User: The target is UDP-4-amino-4,6-dideoxy-N-acetyl-beta-L-altrosamine N-acetyltransferase from unclassified Theionarchaea, possibly a single domain of it.

Target sequence: MIVGERIQLRKVEEEDLDLIVKWRNDPEILRWLFSYLPLSHPKQKKWYEKYVEDDTQEIFVIEMKEKTPVGTVGLSNIDHRNQKAELGILIDKNWQKKGIGKEALELLIDLAWSEMNMRKIKALVFEENEAAIKLYKSCGFVEEGVLKKEAYKDGEFKDVVVMALLRGVE

Starting minibinder: HEINVELLERRLSQAPNPEAGYLVVEDGPYRYVLRIRDGEVVVTQYYKEGDVLRLLRTRRYRLEREGDRIVLRPLD

Co-folded model of the target and the binder:
């Protein structure tokens, strides 16, 4: 568990899955996800059963200090040999634009450099998702490239921006 | 409980690319994560206790060079 200033990050548990399904099926959140079909509770439970044994993913629940869950943040596609991973974050719409996303990213990034010994973190973002791009830039991410017509969403093939953060210094 | 600034300056002075990026420094029960960007260093001090990593403080410094040494000057 990582305890920050206003929030803490704890590992996802089975009792979190219903709330995660609710978040990921919210149209305001789903429009920015690479998944496109509504997520079912049984499908999420099957994902969790595999997730518990999967060392290529580390997903945390973002909690306020009073234990209110407000989102998830995590690494996926963890490549231990090349010390790189992909980052994703999701904030409950009622908790957005309050600085929670930046705090959660900064805590996870610090863990990634230290405990997880990563060297490179990437985030894939729909080009139209200006809020997410701004958030990643505020954490030091830079645009590394654009994947042209990468993902079908809202009836169109959309460009995806590759944002990257390097550990550096060493 | 205060940030061990002299340790951080020494570690930065030994780093090959101290202009941008992150440096992790362990000091007993403390972990420091230094984020270097645009001449500024943001130091986050964590306390390690079992499976819990607790943020104690964050401080901002200006990164300055004094010969071969790096010096951290507090901001604010």
């Amino acid at each position: 568990m990582i305890v920050g200033e206003r929030i803490q990050l704890r590992k996802v548990e089975e009792e979190d899955l219903d709330l995660i399904v609710k978040w990921r099926n919210d149209p305001e959140i789903l429009r920015w996800l690479f998944s496109y079909l509504p997520l079912s509770h049984p499908k999420q439970k099957k994902w969790y059963e595999k997730y518990v044994e999967d060392d290529t993913q580390e997903i945390f629940v973002i909690e306020m200090k009073e234990k209110t869950p407000v989102g998830t943040v995590g690494l996926s596609n963890i490549d231990h040999r090349n010390q790189k991973a992909e980052l994703g974050i999701l904030i409950d719409k009622n908790w957005q634009k309050k600085g929670i996303g930046k705090e959660a990213l900064e805590l996870l990034i610090d863990l990634a450099w230290s405990e997880m010994n990563m060297r490179k973190i990437k985030a894939l973002v729909f080009e139209e998702n200006e809020a997410a791009i701004k958030l990643y830039k505020s954490c030091g991410f830079v645009e590394e490239g654009v994947l042209k017509k990468e993902a079908y969403k809202d009836g169109e093939f959309k460009d995806v921006v590759v944002m990257a953060l390097l550990r550096g210094v060493e | 409980h205060e940030i061990n600034v002299e340790l951080l300056e020494r570690r930065l002075s030994q780093a090959p690319n101290p202009e941008a990026g992150y440096l992790v420094v362990e000091d007993g029960p403390y972990r420091y994560v230094l984020r270097i960007r645009d001449g500024e260093v943001v130091v986050t001090q964590y306390y390690k206790e079992g499976d819990v990593l607790r943020l104690l403080r964050t401080r901002r410094y200006r990164l300055e060079r004094e010969g071969d040494r790096i010096v951290l000057r507090p901001l604010d």

How does this binder sit?

Expert: The structures and binding changes described here are computed, with no measurement to confirm them. Binder residues D51, L53 and L55 form backbone hydrogen bonds with the target's M1 and V3. Binder Y46 lies against target I2 and L107 and hydrogen-bonds to D110. Binder Y22 nestles against target I109, W113, L165 and R167, with neighboring L23 against target V169 and E170.

This is the first parent, and a design replaces the parent only by improving on it.

User: Would Y to N at position 22 with L to F at position 23 make a stronger or weaker candidate?

Expert: Much weaker, by prediction. On the binder's first strand, N22 keeps target W113 but loses I109, L165 and R167, and its backbone bond shifts to G168. F23 retains the leucine's contacts, so the lost tyrosine ring is the likelier cause.

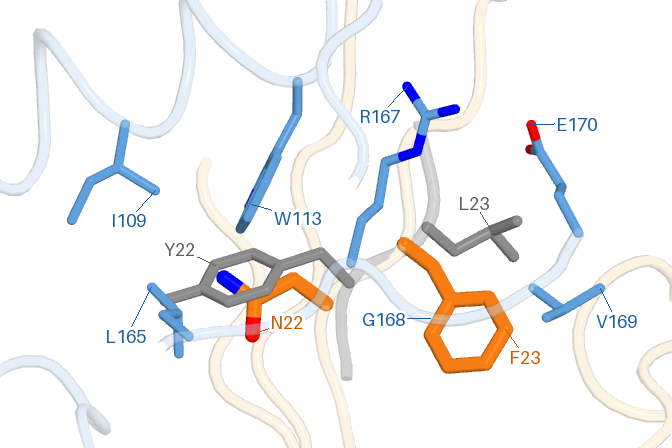
Y to N at position 22 and L to F at position 23 near target W113 and V169, with old side chains gray, new ones orange and target residues blue. Dashes in these pictures mark polar contacts in a single prediction; the description keeps to bonds found in a majority of the models.

User: Can L to K at position 23 with R to K at position 54 be regarded as beneficial?

Expert: No, it is predicted to be detrimental. K54 touches target V3 as the arginine does, but K23 lets go of target V169 and E170. A charged side chain probably suits the valine less than leucine does.

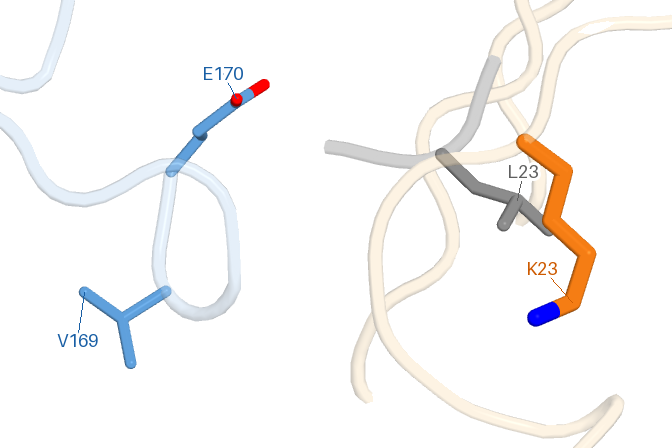
L to K at position 23, with target V169 and E170.

User: What follows from Y to S at position 22 with L to Q at position 23?

Expert: Decline, as modelled. S22 keeps its backbone bond to target R167 but loses I109, W113 and L165, while Q23 makes no lasting contact. Both substitutions give up nonpolar surface, so either could be responsible.

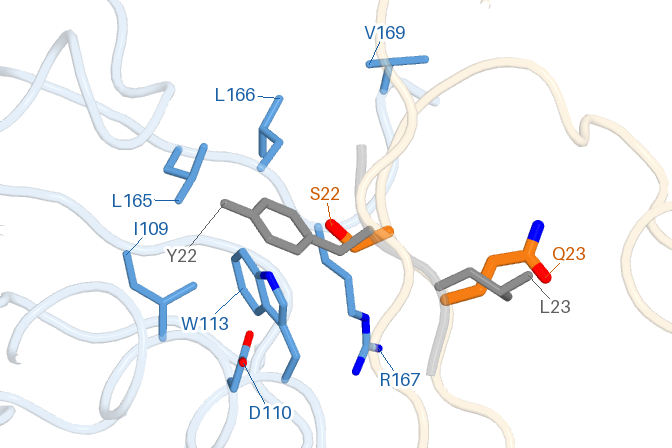
Y to S at position 22 and L to Q at position 23, with target W113, R167 and V169.

User: Is A to I at position 15 with Y to H at position 22 expected to increase affinity?

Expert: No, little change is expected. H22 loses target I109 but keeps W113, L165 and R167, adding a hydrogen bond to the R167 backbone. In a binder loop, I15 firms up a faint contact with target V169. Another flat ring seems tolerable at 22, though I15 could mask a cost.

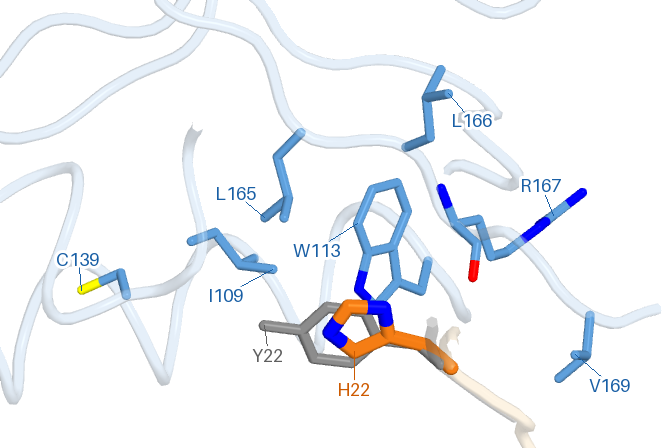
Y to H at position 22, with target W113, L165 and R167.

User: After L to K at position 23 and Y to H at position 46, is binding more or less avid?

Expert: Far less avid, the prediction suggests. The binder cannot be placed reliably, so the new contacts are unknown. K23 also appears in an earlier, milder decline, hinting that histidine poorly replaces the third-strand tyrosine against target I2, L107 and D110.

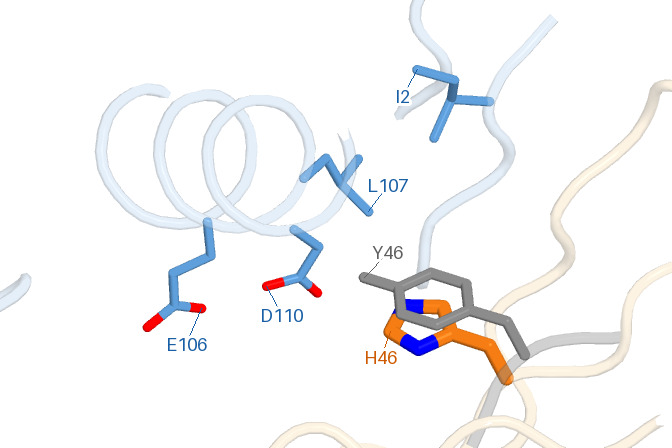
Y to H at position 46, with target I2, L107 and D110.

User: Would P to I at position 16 with Y to R at position 22 be stronger or weaker?

Expert: Far weaker in the model, again without a dependable placement. The parent's loop residue P16 touches target E170. Arginine at 22 would replace a ring with a positive charge beside target R167, a plausible but unproven penalty.

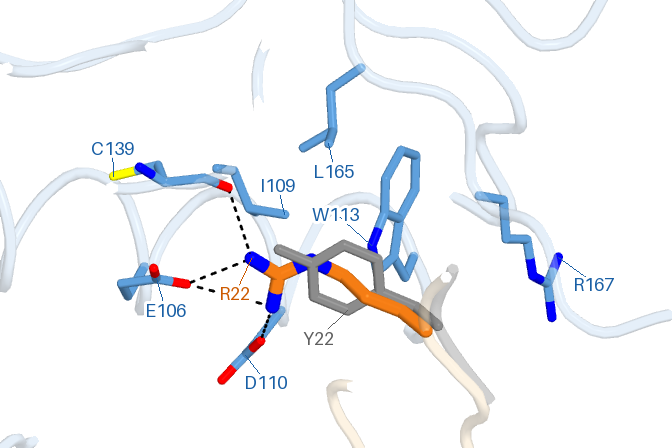
Y to R at position 22, with target W113, L165 and R167.

User: Is K to L at position 48 with E to L at position 64 beneficial for engagement?

Expert: Yes, a benefit is predicted, and this becomes the parent. Neither original strand residue holds the target; L48 only grazes target E115, and L64 stays clear. Binder Y22 even loses target I109, and binder R31 loses target S114. The contacts do not explain the gain.

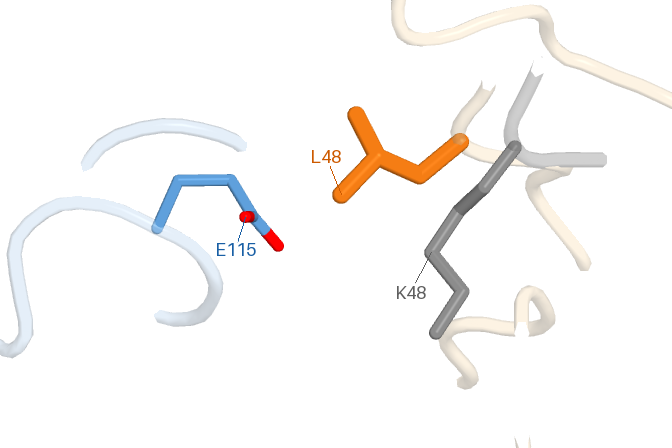
K to L at position 48, with target E115.

User: What verdict describes G to E at position 21 with T to I at position 44?

Expert: Decline, and a large one by prediction. In the binder's loop, E21 skims target L165 as well as R167. On the third strand, I44 brushes target D110 as the threonine does. These contacts say little; the loop may need glycine's flexibility, or the aspartate may prefer a polar neighbor.

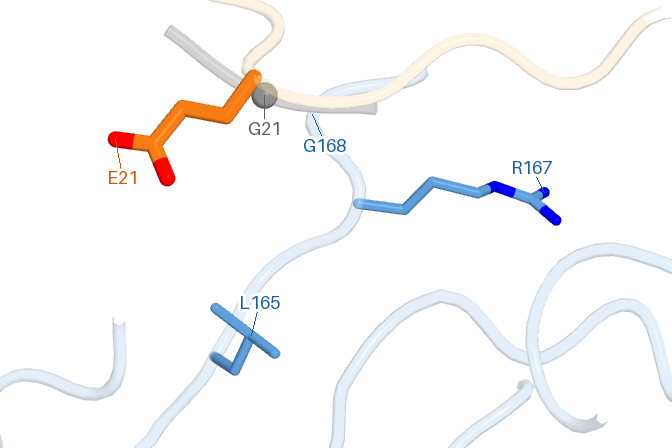
G to E at position 21, with target L165, R167 and G168.

User: Should L to F at position 53 with L to I at position 55 increase affinity?

Expert: No, a large decrease is expected, and no reliable complex emerges. Both leucines belong to the binder's fourth strand, which pairs with target M1 and V3. A bulkier ring or branching next to the backbone might disrupt that pairing.

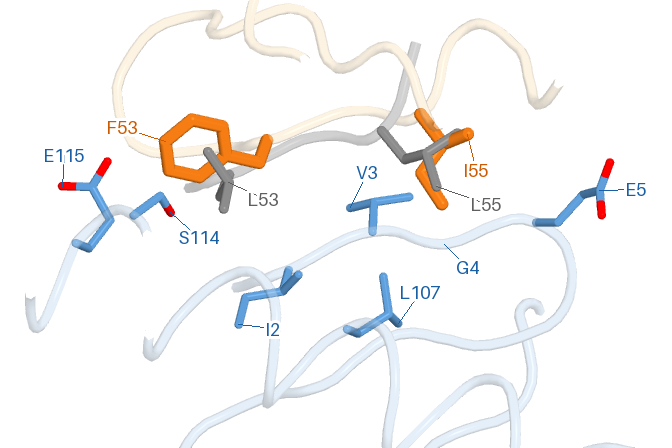
L to F at position 53 and L to I at position 55, with target I2, V3 and G4.

User: After P to R at position 16 and E to K at position 26, does it bind more or less avidly?

Expert: More avidly, as computed, so both substitutions enter the parent. Neither P16 nor E26 has a lasting contact in the previous parent. Now R16 brushes target V169 and E170, and first-strand K26 hydrogen-bonds to the target's S114 backbone. Added positive charge may suit this acidic surface, though neither substitution is tested alone.

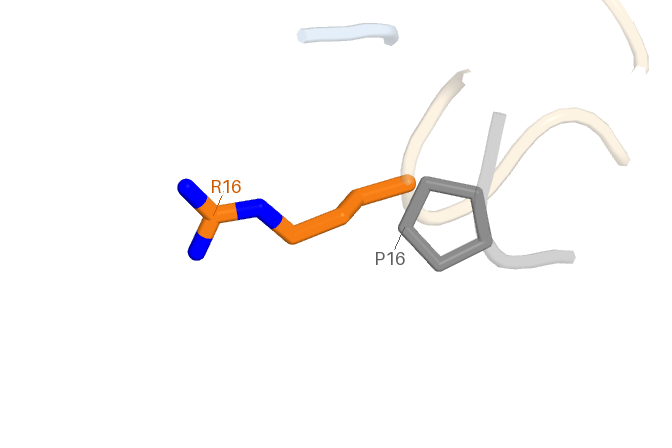
P to R at position 16, with no target residue near enough to draw.

User: Would L to N at position 23 with T to H at position 44 be a stronger or weaker candidate?

Expert: Weaker, the model indicates. H44 turns a faint touch on target D110 into a hydrogen bond, but N23 loses target V169 and only skims E170. The lost nonpolar contact may outweigh the new bond.

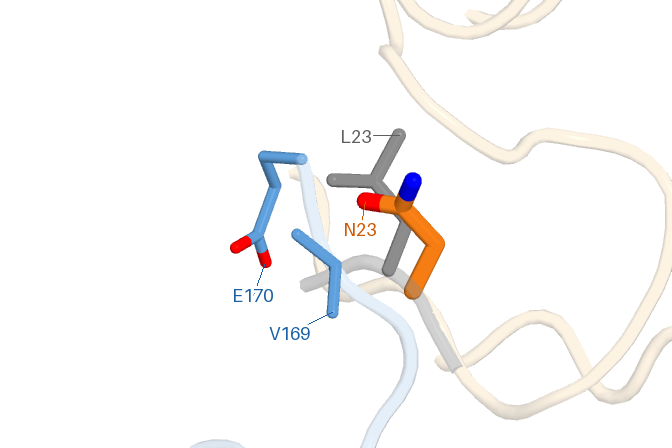
L to N at position 23, with target V169 and E170.

User: Can R to M at position 35 with L to M at position 53 be considered beneficial?

Expert: No, it is modelled as detrimental. Second-strand M35 loses the arginine's light contact with target S138, C139 and G140. M53 keeps its backbone bonds but trades target I2 for D110 and L111, and binder K26 loses its hydrogen bond. Any of these losses could contribute.

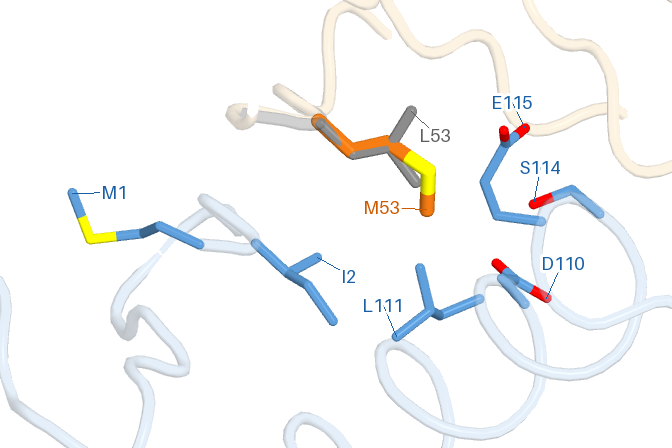
L to M at position 53, with target I2, D110 and L111.

User: What comes of I to D at position 36 with V to I at position 52?

Expert: Decline, predicted to be steep. I52 grazes target M1 and V3 just as the valine does, while D36 loses a faint contact with target V169. Such small changes explain little, though aspartate may destabilize the binder's second strand.

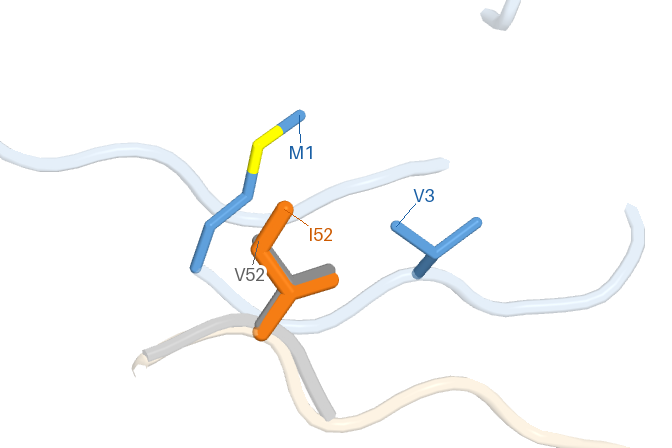
V to I at position 52, with target M1 and V3.

User: Is A to N at position 20 with D to E at position 51 expected to raise affinity?

Expert: No, it is expected to stay about the same. Both sit in binder loops. N20 brushes target V169 like the alanine, and E51 keeps the bond to target M1, which uses the backbone and so presumably tolerates a longer side chain.

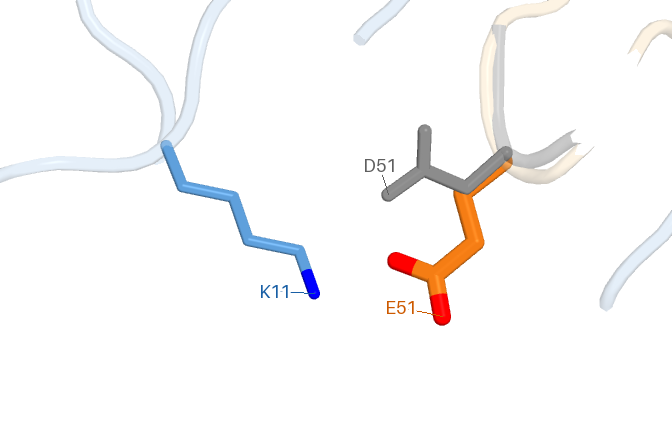
D to E at position 51, with target K11.

User: After R to P at position 35 and L to I at position 53, is binding more or less avid?

Expert: Much less avid, by prediction. P35 loses the arginine's light contacts, and I53 keeps its backbone bonds but loses target I2. Binder Y22 also eases away from target R167, and binder K26 loses its hydrogen bond. Proline lacks a backbone NH and may distort the sheet.

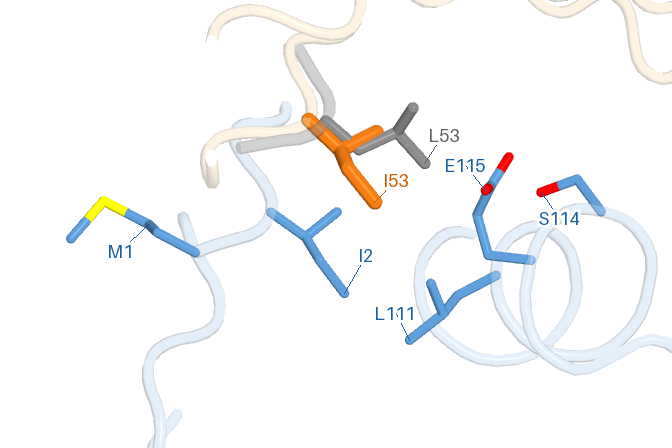
L to I at position 53, with target M1, I2 and L111.

User: Which design is best overall?

Expert: The one carrying P to R at position 16, E to K at position 26, K to L at position 48 and E to L at position 64. It is predicted to bind far better than the start, with a confidently modelled interface.

Final sequence: HEINVELLERRLSQARNPEAGYLVVKDGPYRYVLRIRDGEVVVTQYYLEGDVLRLLRTRRYRLLREGDRIVLRPLD

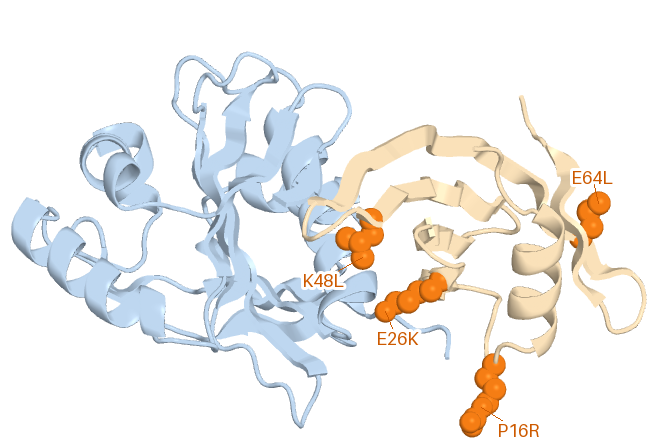
The final complex, with the target pale blue, the binder pale orange and side chains differing from the start as orange spheres.

User: What does this target want from a binder?

Expert: The predictions favor a binder whose residues 51 to 55 pair through the backbone with target M1 and V3, keeping leucines at 53 and 55. They favor tyrosine at 46 against target I2, L107 and D110, a flat ring at 22 against target W113, L165 and R167, and a nonpolar side chain at 23 for target V169. Binder V24 and V33 add contact with the target's helix, while binder K26 and R31 supply positive charge near target S114 and E115.

The predictions disfavor small polar residues or arginine at 22, polar residues at 23, proline or aspartate in the second strand, and replacing G21 or Y46. Since every substitution comes paired with another, these preferences remain inferences.